A helical minibinder against a Lewinella T9SS sorting domain

The surface covered by this binder was made mostly of loops, with a few residues contributed by strands. It offered nonpolar side chains, exposed backbone groups and several positive charges. The target was a T9SS type A sorting domain-containing protein from Lewinella sp. W8, and the binder was a helical protein of 78 residues. All structures and effects described here came from computational prediction, not measurement.

Target sequence: MTVREGVAANGSAGSLNLNFGDLAITEAINGLEQNTPNPVAETTRIAYTLAAAGQVTLNVQDIQGRTVLVRELEGAAGRNVIELNVSELGGAAGVLSYTITAGDFTATKKMVVVR

Starting binder: DKLSKEDRRIVGQAVEFFDKNDEDDVRMLVNLFKVYMKRLKRAKNKKEKKDLREFVKILSDRLAEAFKKNPEYKKLLQ

In silico complex, binder last:
């Protein structure tokens, strides 16, 4: 178990950082990061954090709710990164949402695909 | 002309689903604005320039609204 100081400014990043004097505690908690780059033209990275290793589903949908990509993954405890190529999205562009599901954890963020 | 229609749809969706109180959404819109500004700078075709100026204006107007509501987000232009 790795421990680090405080709650990060972005609070949502999937880690809890605690500090007890000279001892810092970092506990991995479930979380989903904003993809980078956003907007995306060719490739983007989606990082997520798991408290425990397990099965992960990535679902990408358009604004009409149609699934444009589903990917089943094995995630490790801690931070994981998915590299996504726009070519996998079947020509979808504009606003898309991506959802990570791991057991009871689910989180969604938006991305914009440009041409 | 197909690309102009697609760009219009992308810009339209971005401004429609934009949350002016979400820093990630505002950052996305700033970056999208920069994409179209760069394309406008490079454009040579009169029709292309007209379309790109329209897209830049739409994005700029929505960013201005966001910055008025949340002035701290002006830092994202940097």
């Amino acid at each position: 178990m790795t421990v680090r100081e405080g709650v990060a400014a972005n609070g949502s990043a999937g880690s809890l950082n605690l500090n007890f004097g000279d001892l810092a505690i970092t506990e991995a908690i479930n979380g989903l990061e904003q993809n980078t780059p956003n907007p995306v033209a060719e490739t983007t990275r989606i990082a997520y954090t798991l408290a425990a290793a397990g099965q992960v589903t990535l679902n990408v949908q358009d604004i009409q709710g149609r699934t444009v990509l589903v990917r089943e993954l094995e995630g490790a405890a801690g931070r994981n990164v998915i590299e996504l190529n726009v070519s996998e999205l079947g020509g979808a562009a504009g606003v898309l949402s991506y959802t990570i599901t791991a057991g009871d954890f689910t989180a969604t963020k938006k991305m914009v695909v440009v041409r | 002309d197909k690309l102009s229609k697609e760009d219009r749809r992308i810009v339209g969706q971005a401004v429609e689903f934009f949350d002016k109180n979400d820093e990630d959404d505002v950052r996305m819109l700033v970056n999208l604005f920069k994409v179209y500004m760069k394309r406008l700078k490079r454009a040579k075709n009169k029709k292309e320039k007209k379309d790109l100026r329209e897209f830049v204006k739409i994005l700029s107007d929505r960013l201005a609204e966001a910055f008025k509501k949340n002035p701290e987000y002006k830092k994202l232009l940097q």

The binder's first helix lay against target residues Ile63, Ala93, Gly94, Val95 and Val114. Its second helix covered target Gln34, Asn38, Pro39 and Val112. Binder Glu6, Asp24 and Asp25 formed salt bridges with target Arg115, Lys109 and Lys110, respectively. Each mutant was made from, and compared with, the best design so far, called the reference.

1. Ala14Gly, in the first helix, was predicted to impair binding. The alanine had only grazed target Val95, yet the mutant could not be placed confidently on the target. Glycine removes a methyl group and makes a helix more flexible, and either effect may have contributed.

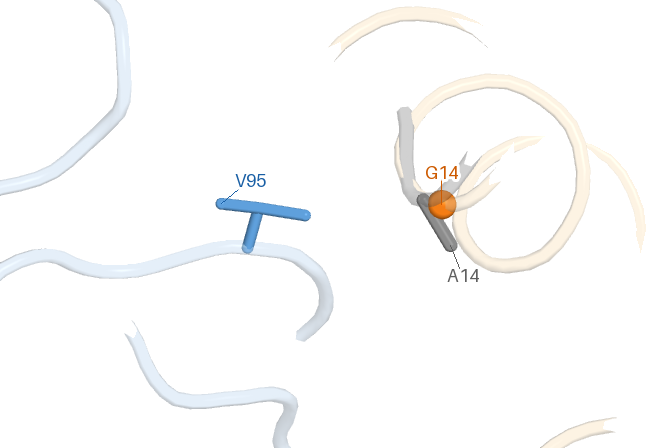
Ala14Gly near target Val95, with the old side chain in gray, the new residue in orange and the target's residues in blue. Only one of the repeated predictions is pictured each time, with dashes for its possible hydrogen bonds; a bond that most other predictions lack is treated as absent in the text.

2. With Glu6Arg, also in the first helix, predicted affinity fell. The glutamate had formed a salt bridge with target Arg115, whereas the mutant had no reliable binding mode. Reversing the charge probably turned an attraction into a repulsion.

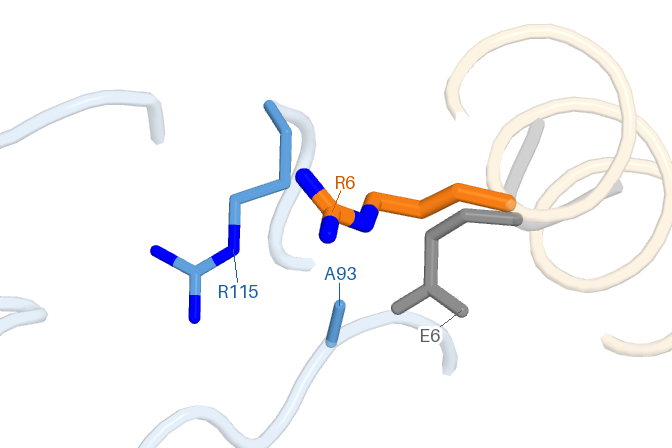
Glu6Arg with target Ala93 and Arg115.

3. Gln13Ala was predicted to impair binding severely. From the first helix, the glutamine had rested against target Ile63 and Val95 and hydrogen-bonded to the Val95 backbone. Alanine has neither the reach nor the polar group to do the same, which may explain why the mutant's placement was uncertain.

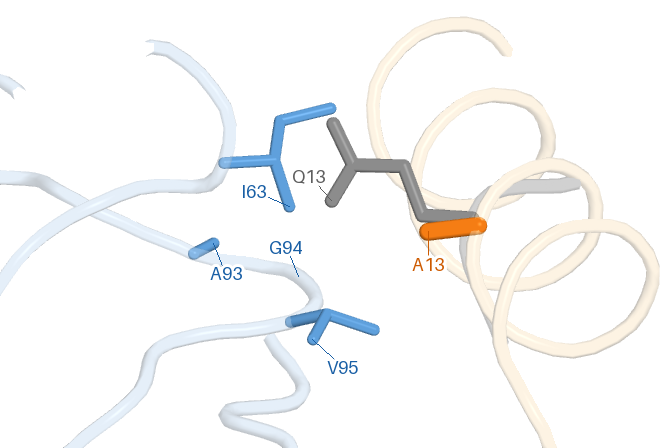
Gln13Ala, laid onto the earlier design's pose, with target Ile63, Ala93, Gly94 and Val95.

4. Predicted affinity fell steeply with Gln13Leu, and no dependable model of the complex emerged. Leucine offers nonpolar bulk for target Ile63 and Val95, but its side chain cannot reproduce the glutamine's hydrogen bond. This suggested a need for a polar tip, although leucine's branched shape may also have fitted poorly.

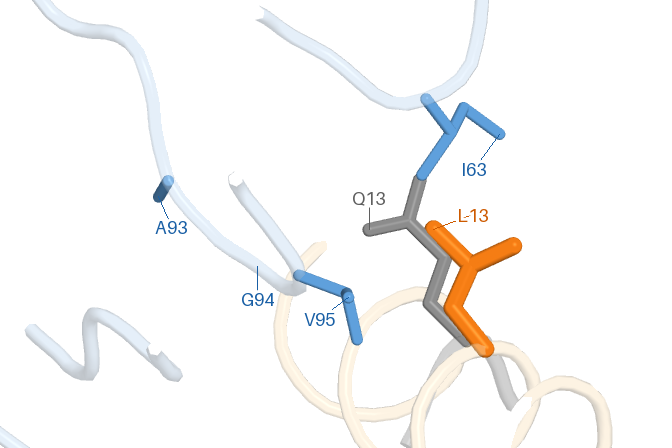
Gln13Leu among target Ile63, Ala93, Gly94 and Val95.

5. Arg9Trp lowered predicted affinity. The arginine, in the first helix, had donated a hydrogen bond to the backbone of target Ala93, while the mutant's contacts could not be assigned. A rigid indole is probably less able than a long, flexible side chain to reach that loop's carbonyl.

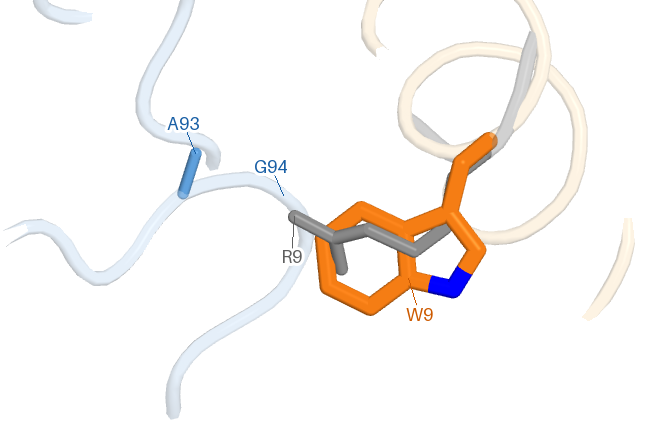
Arg9Trp beside target Ala93 and Gly94.

6. Gln13Glu left predicted affinity essentially unchanged. Like glutamine, glutamate lay against target Ile63 and Val95 and hydrogen-bonded to the Val95 backbone. Taken with the alanine and leucine mutants, this implied that the position needed a hydrogen-bond acceptor at about this length, charged or neutral. The starting design remained the reference.

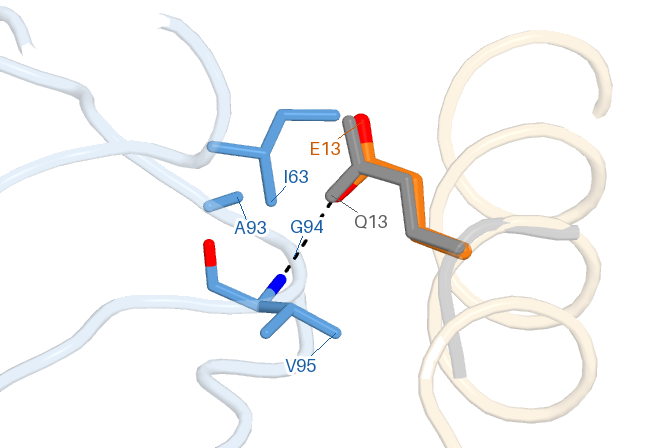
Gln13Glu with target Ile63, Ala93, Gly94 and Val95.

7. Val56Leu, in the third helix, was predicted to improve binding. Neither residue made a persistent contact with the target, so direct contacts did not explain the gain. Leucine favors helices more than valine does and may have steadied the fold. This mutant became the reference.

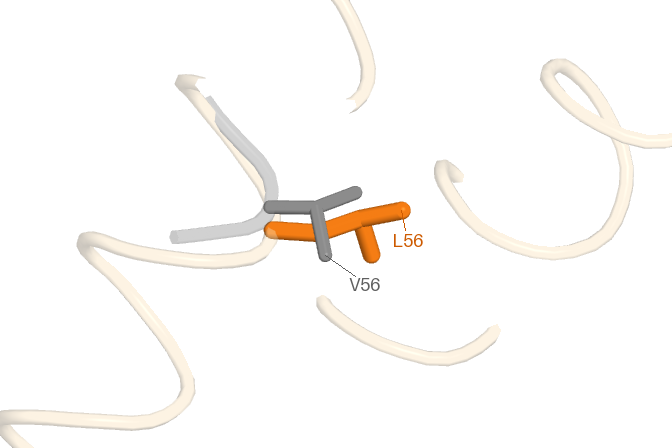
Val56Leu, with no target residue near enough to draw.

8. With Asp24Val, in the second helix, predicted affinity fell. Both side chains touched target Gln34, and the starting salt bridge to Lys109 was already absent in the reference. The mutant even gained contacts, from binder Phe18 to target Val95 and Val112 and from binder Asn31 to target Pro39. The contacts thus left the decline unexplained, though valine's modest helix propensity may have mattered.

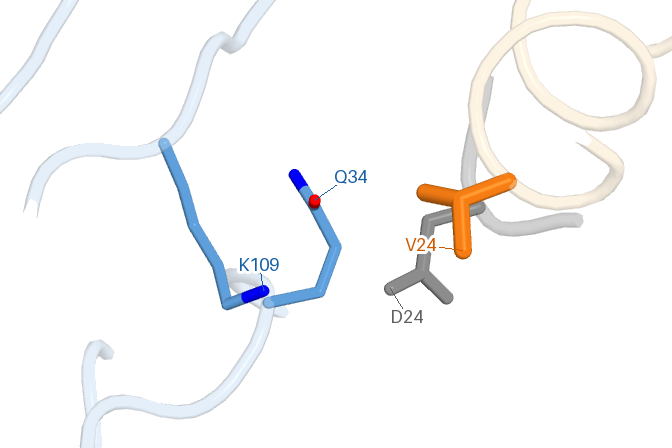
Asp24Val near target Gln34 and Lys109.

9. Val35Ala caused a large drop in predicted affinity. This valine of the second helix had only brushed target Pro39, but without it the binder had no well-defined position. So light a contact seemed insufficient to account for the loss, and the valine may also have supported the binder's own packing.

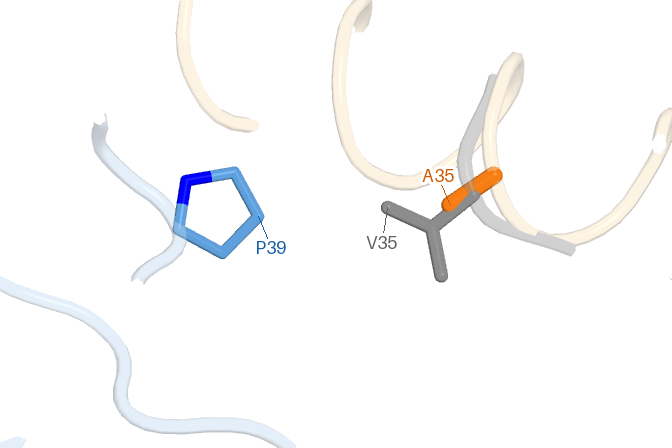
Val35Ala beside target Pro39.

10. Leu32Ser+Arg39Glu was predicted to impair binding greatly. In the reference's second helix, Leu32 had packed against target Pro39, and Arg39 had hydrogen-bonded to the backbone of target Arg115. The mutant gave no trustworthy arrangement. Serine offers little nonpolar surface and glutamate cannot replace arginine as a donor, but their separate effects were unresolved.

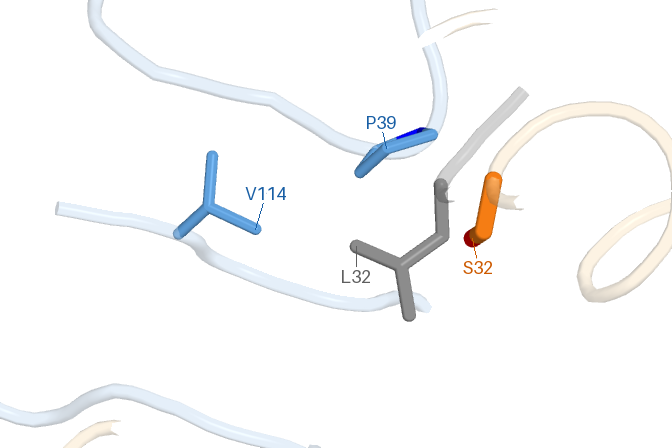
Leu32Ser with target Pro39 and Val114.

11. Predicted affinity fell with Phe17Leu+Asp24Glu. In the reference, Phe17 of the first helix touched target Ile63. Leucine kept that contact and added packing with target Val95 and a backbone hydrogen bond to Lys110. Glu24 stayed against target Gln34 and made a salt bridge with Lys109, while binder Asn31 gained contact with target Pro39. These additions did not explain the result, and neither substitution could be singled out.

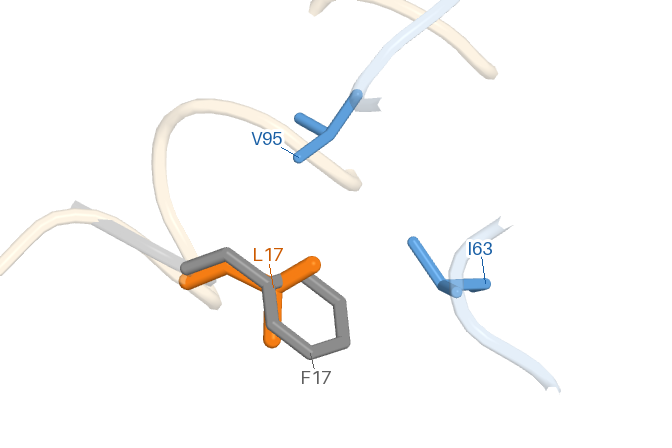
Phe17Leu beside target Ile63 and Val95.

12. With Ala43Leu+Ala66Val, predicted affinity rose sharply. Binder position 43 lay in a loop and position 66 in the third helix, and neither engaged the target consistently before or after. Larger nonpolar side chains may have improved internal packing, though the share of each was unknown. Both joined Val56Leu in the new reference.

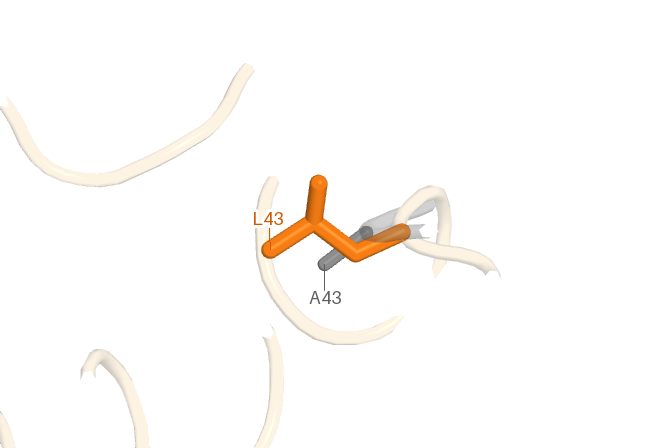
Ala43Leu, with no target residue within drawing range.

13. Phe17Glu+Arg39Lys was predicted to impair binding severely. Binder residue 17 exchanged its contact with target Ile63 for one with Val95, and Lys39 did not keep arginine's hydrogen bond to the target Arg115 backbone. A charge on a nonpolar patch, a shorter donor, or both could have been responsible.

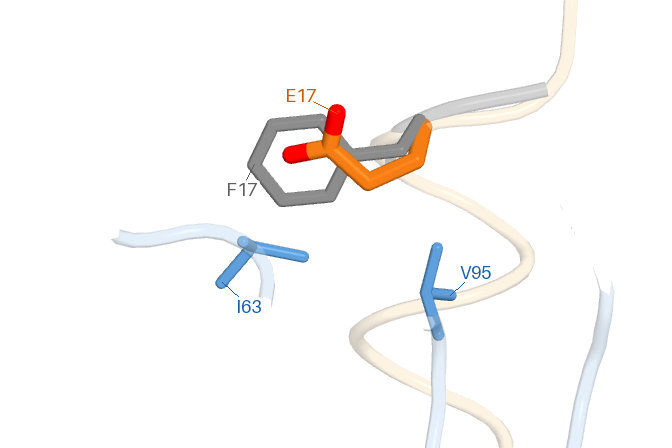
Phe17Glu with target Ile63 and Val95.

14. Lys5Glu+Arg53Ile brought a steep fall in predicted affinity. These positions, in the first and third helices, had no lasting target contacts in either design, so their contacts offered no explanation. Both substitutions removed positive charge, which may have disturbed interactions within the binder.

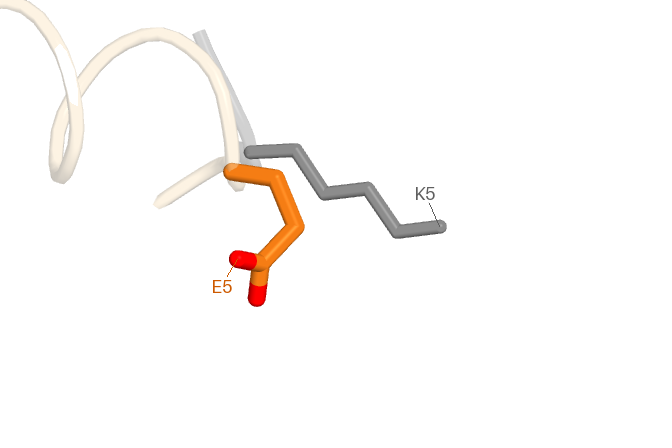
Lys5Glu, with no target residue close enough to show.

15. Phe17Glu alone was predicted to impair binding greatly. The glutamate kept phenylalanine's contact with target Ile63 and also reached Val95, but pressing a carboxylate against such side chains probably cost it hydration without supplying a polar partner. This substitution could therefore account for the loss in mutant 13, leaving the effect of Arg39Lys unknown.

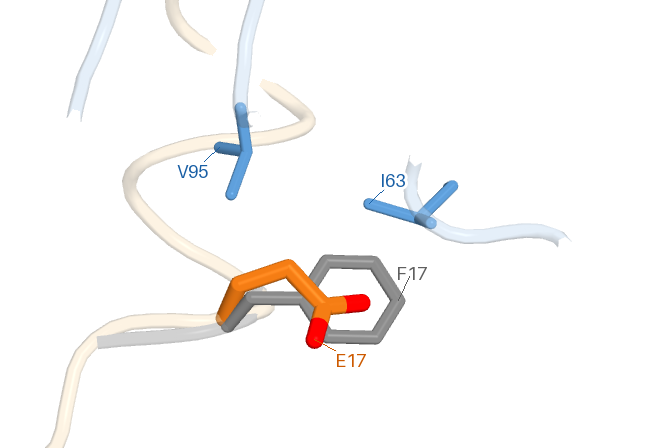
Phe17Glu next to target Ile63 and Val95.

16. Predicted affinity fell sharply with Arg9Leu+Asn31His. Leu9 lost the hydrogen bond to the target Ala93 backbone and merely skimmed Gly94. In the second helix, His31 leaned on target Pro39 instead of bonding to the Asn38 backbone. Binder Ile10 shifted from target Ala93 and Gly94 to Val112, and binder Leu32 left target Pro39. Binder Glu6 gained packing with target Val114 and a hydrogen bond to the Arg115 backbone. Losing the original backbone anchors may have let the binder slip, though the substitutions were not tested separately.

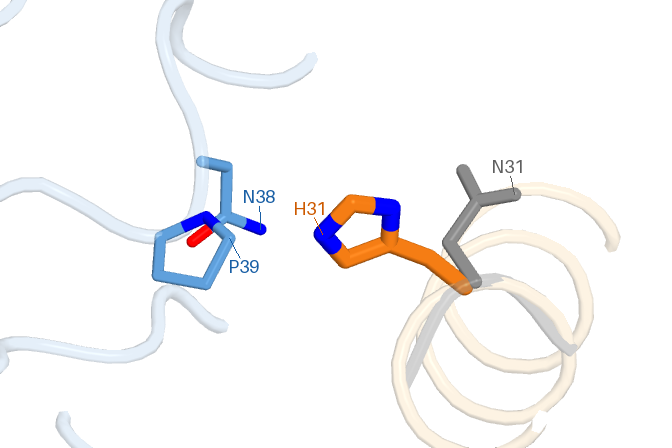
Asn31His with target Asn38 and Pro39, the old binder laid onto the new pose.

17. Lys44Gly, in a binder loop, was predicted to impair binding. Neither residue held a stable contact with the target. Greater loop flexibility or the loss of a positive charge may have acted indirectly, and the reference was retained.

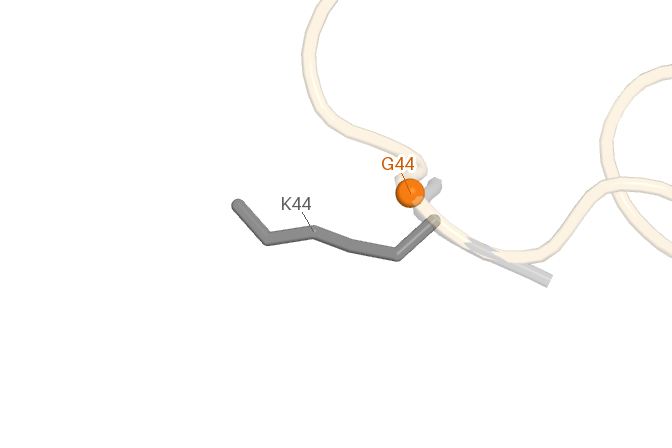
Lys44Gly, with no target residue near enough to appear.

The best design was mutant 12, carrying Ala43Leu+Val56Leu+Ala66Val. Its predicted affinity was far above that of the starting binder, and its interface was modelled with confidence.

Final binder: DKLSKEDRRIVGQAVEFFDKNDEDDVRMLVNLFKVYMKRLKRLKNKKEKKDLREFLKILSDRLAEVFKKNPEYKKLLQ

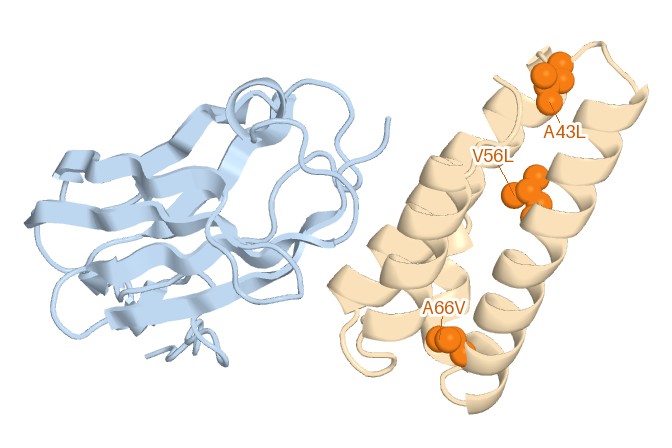
The final complex, with the target in pale blue, the binder in pale orange and the side chains that differ from the start as orange spheres.

On the binder's first helix, the predictions favored an acid at position 6 for target Arg115, arginine at 9 for the Ala93 backbone, glutamine or glutamate at 13 for the Val95 backbone, and phenylalanine at 17 against Ile63. On the second helix, the favored design kept Asp24 against target Gln34, Asn31 and Arg39 bonded to the target backbone, and nonpolar Leu32 against target Pro39, along with Val35. The evidence for positions 31, 32 and 39 came only from paired substitutions. Binder Ile10 and Met28 supplied further packing and Asp25 paired with target Lys110, but these were never varied.

The predictions disfavored a charge at binder position 17, charge reversal at 6, loss of the polar tip at 13, alanine at 35 and glycine at 14 or 44. Extra contacts alone were a poor guide. What they favored was keeping the existing interface residues while placing larger nonpolar side chains at certain sites outside the interface, plausibly to support the helices that meet the target.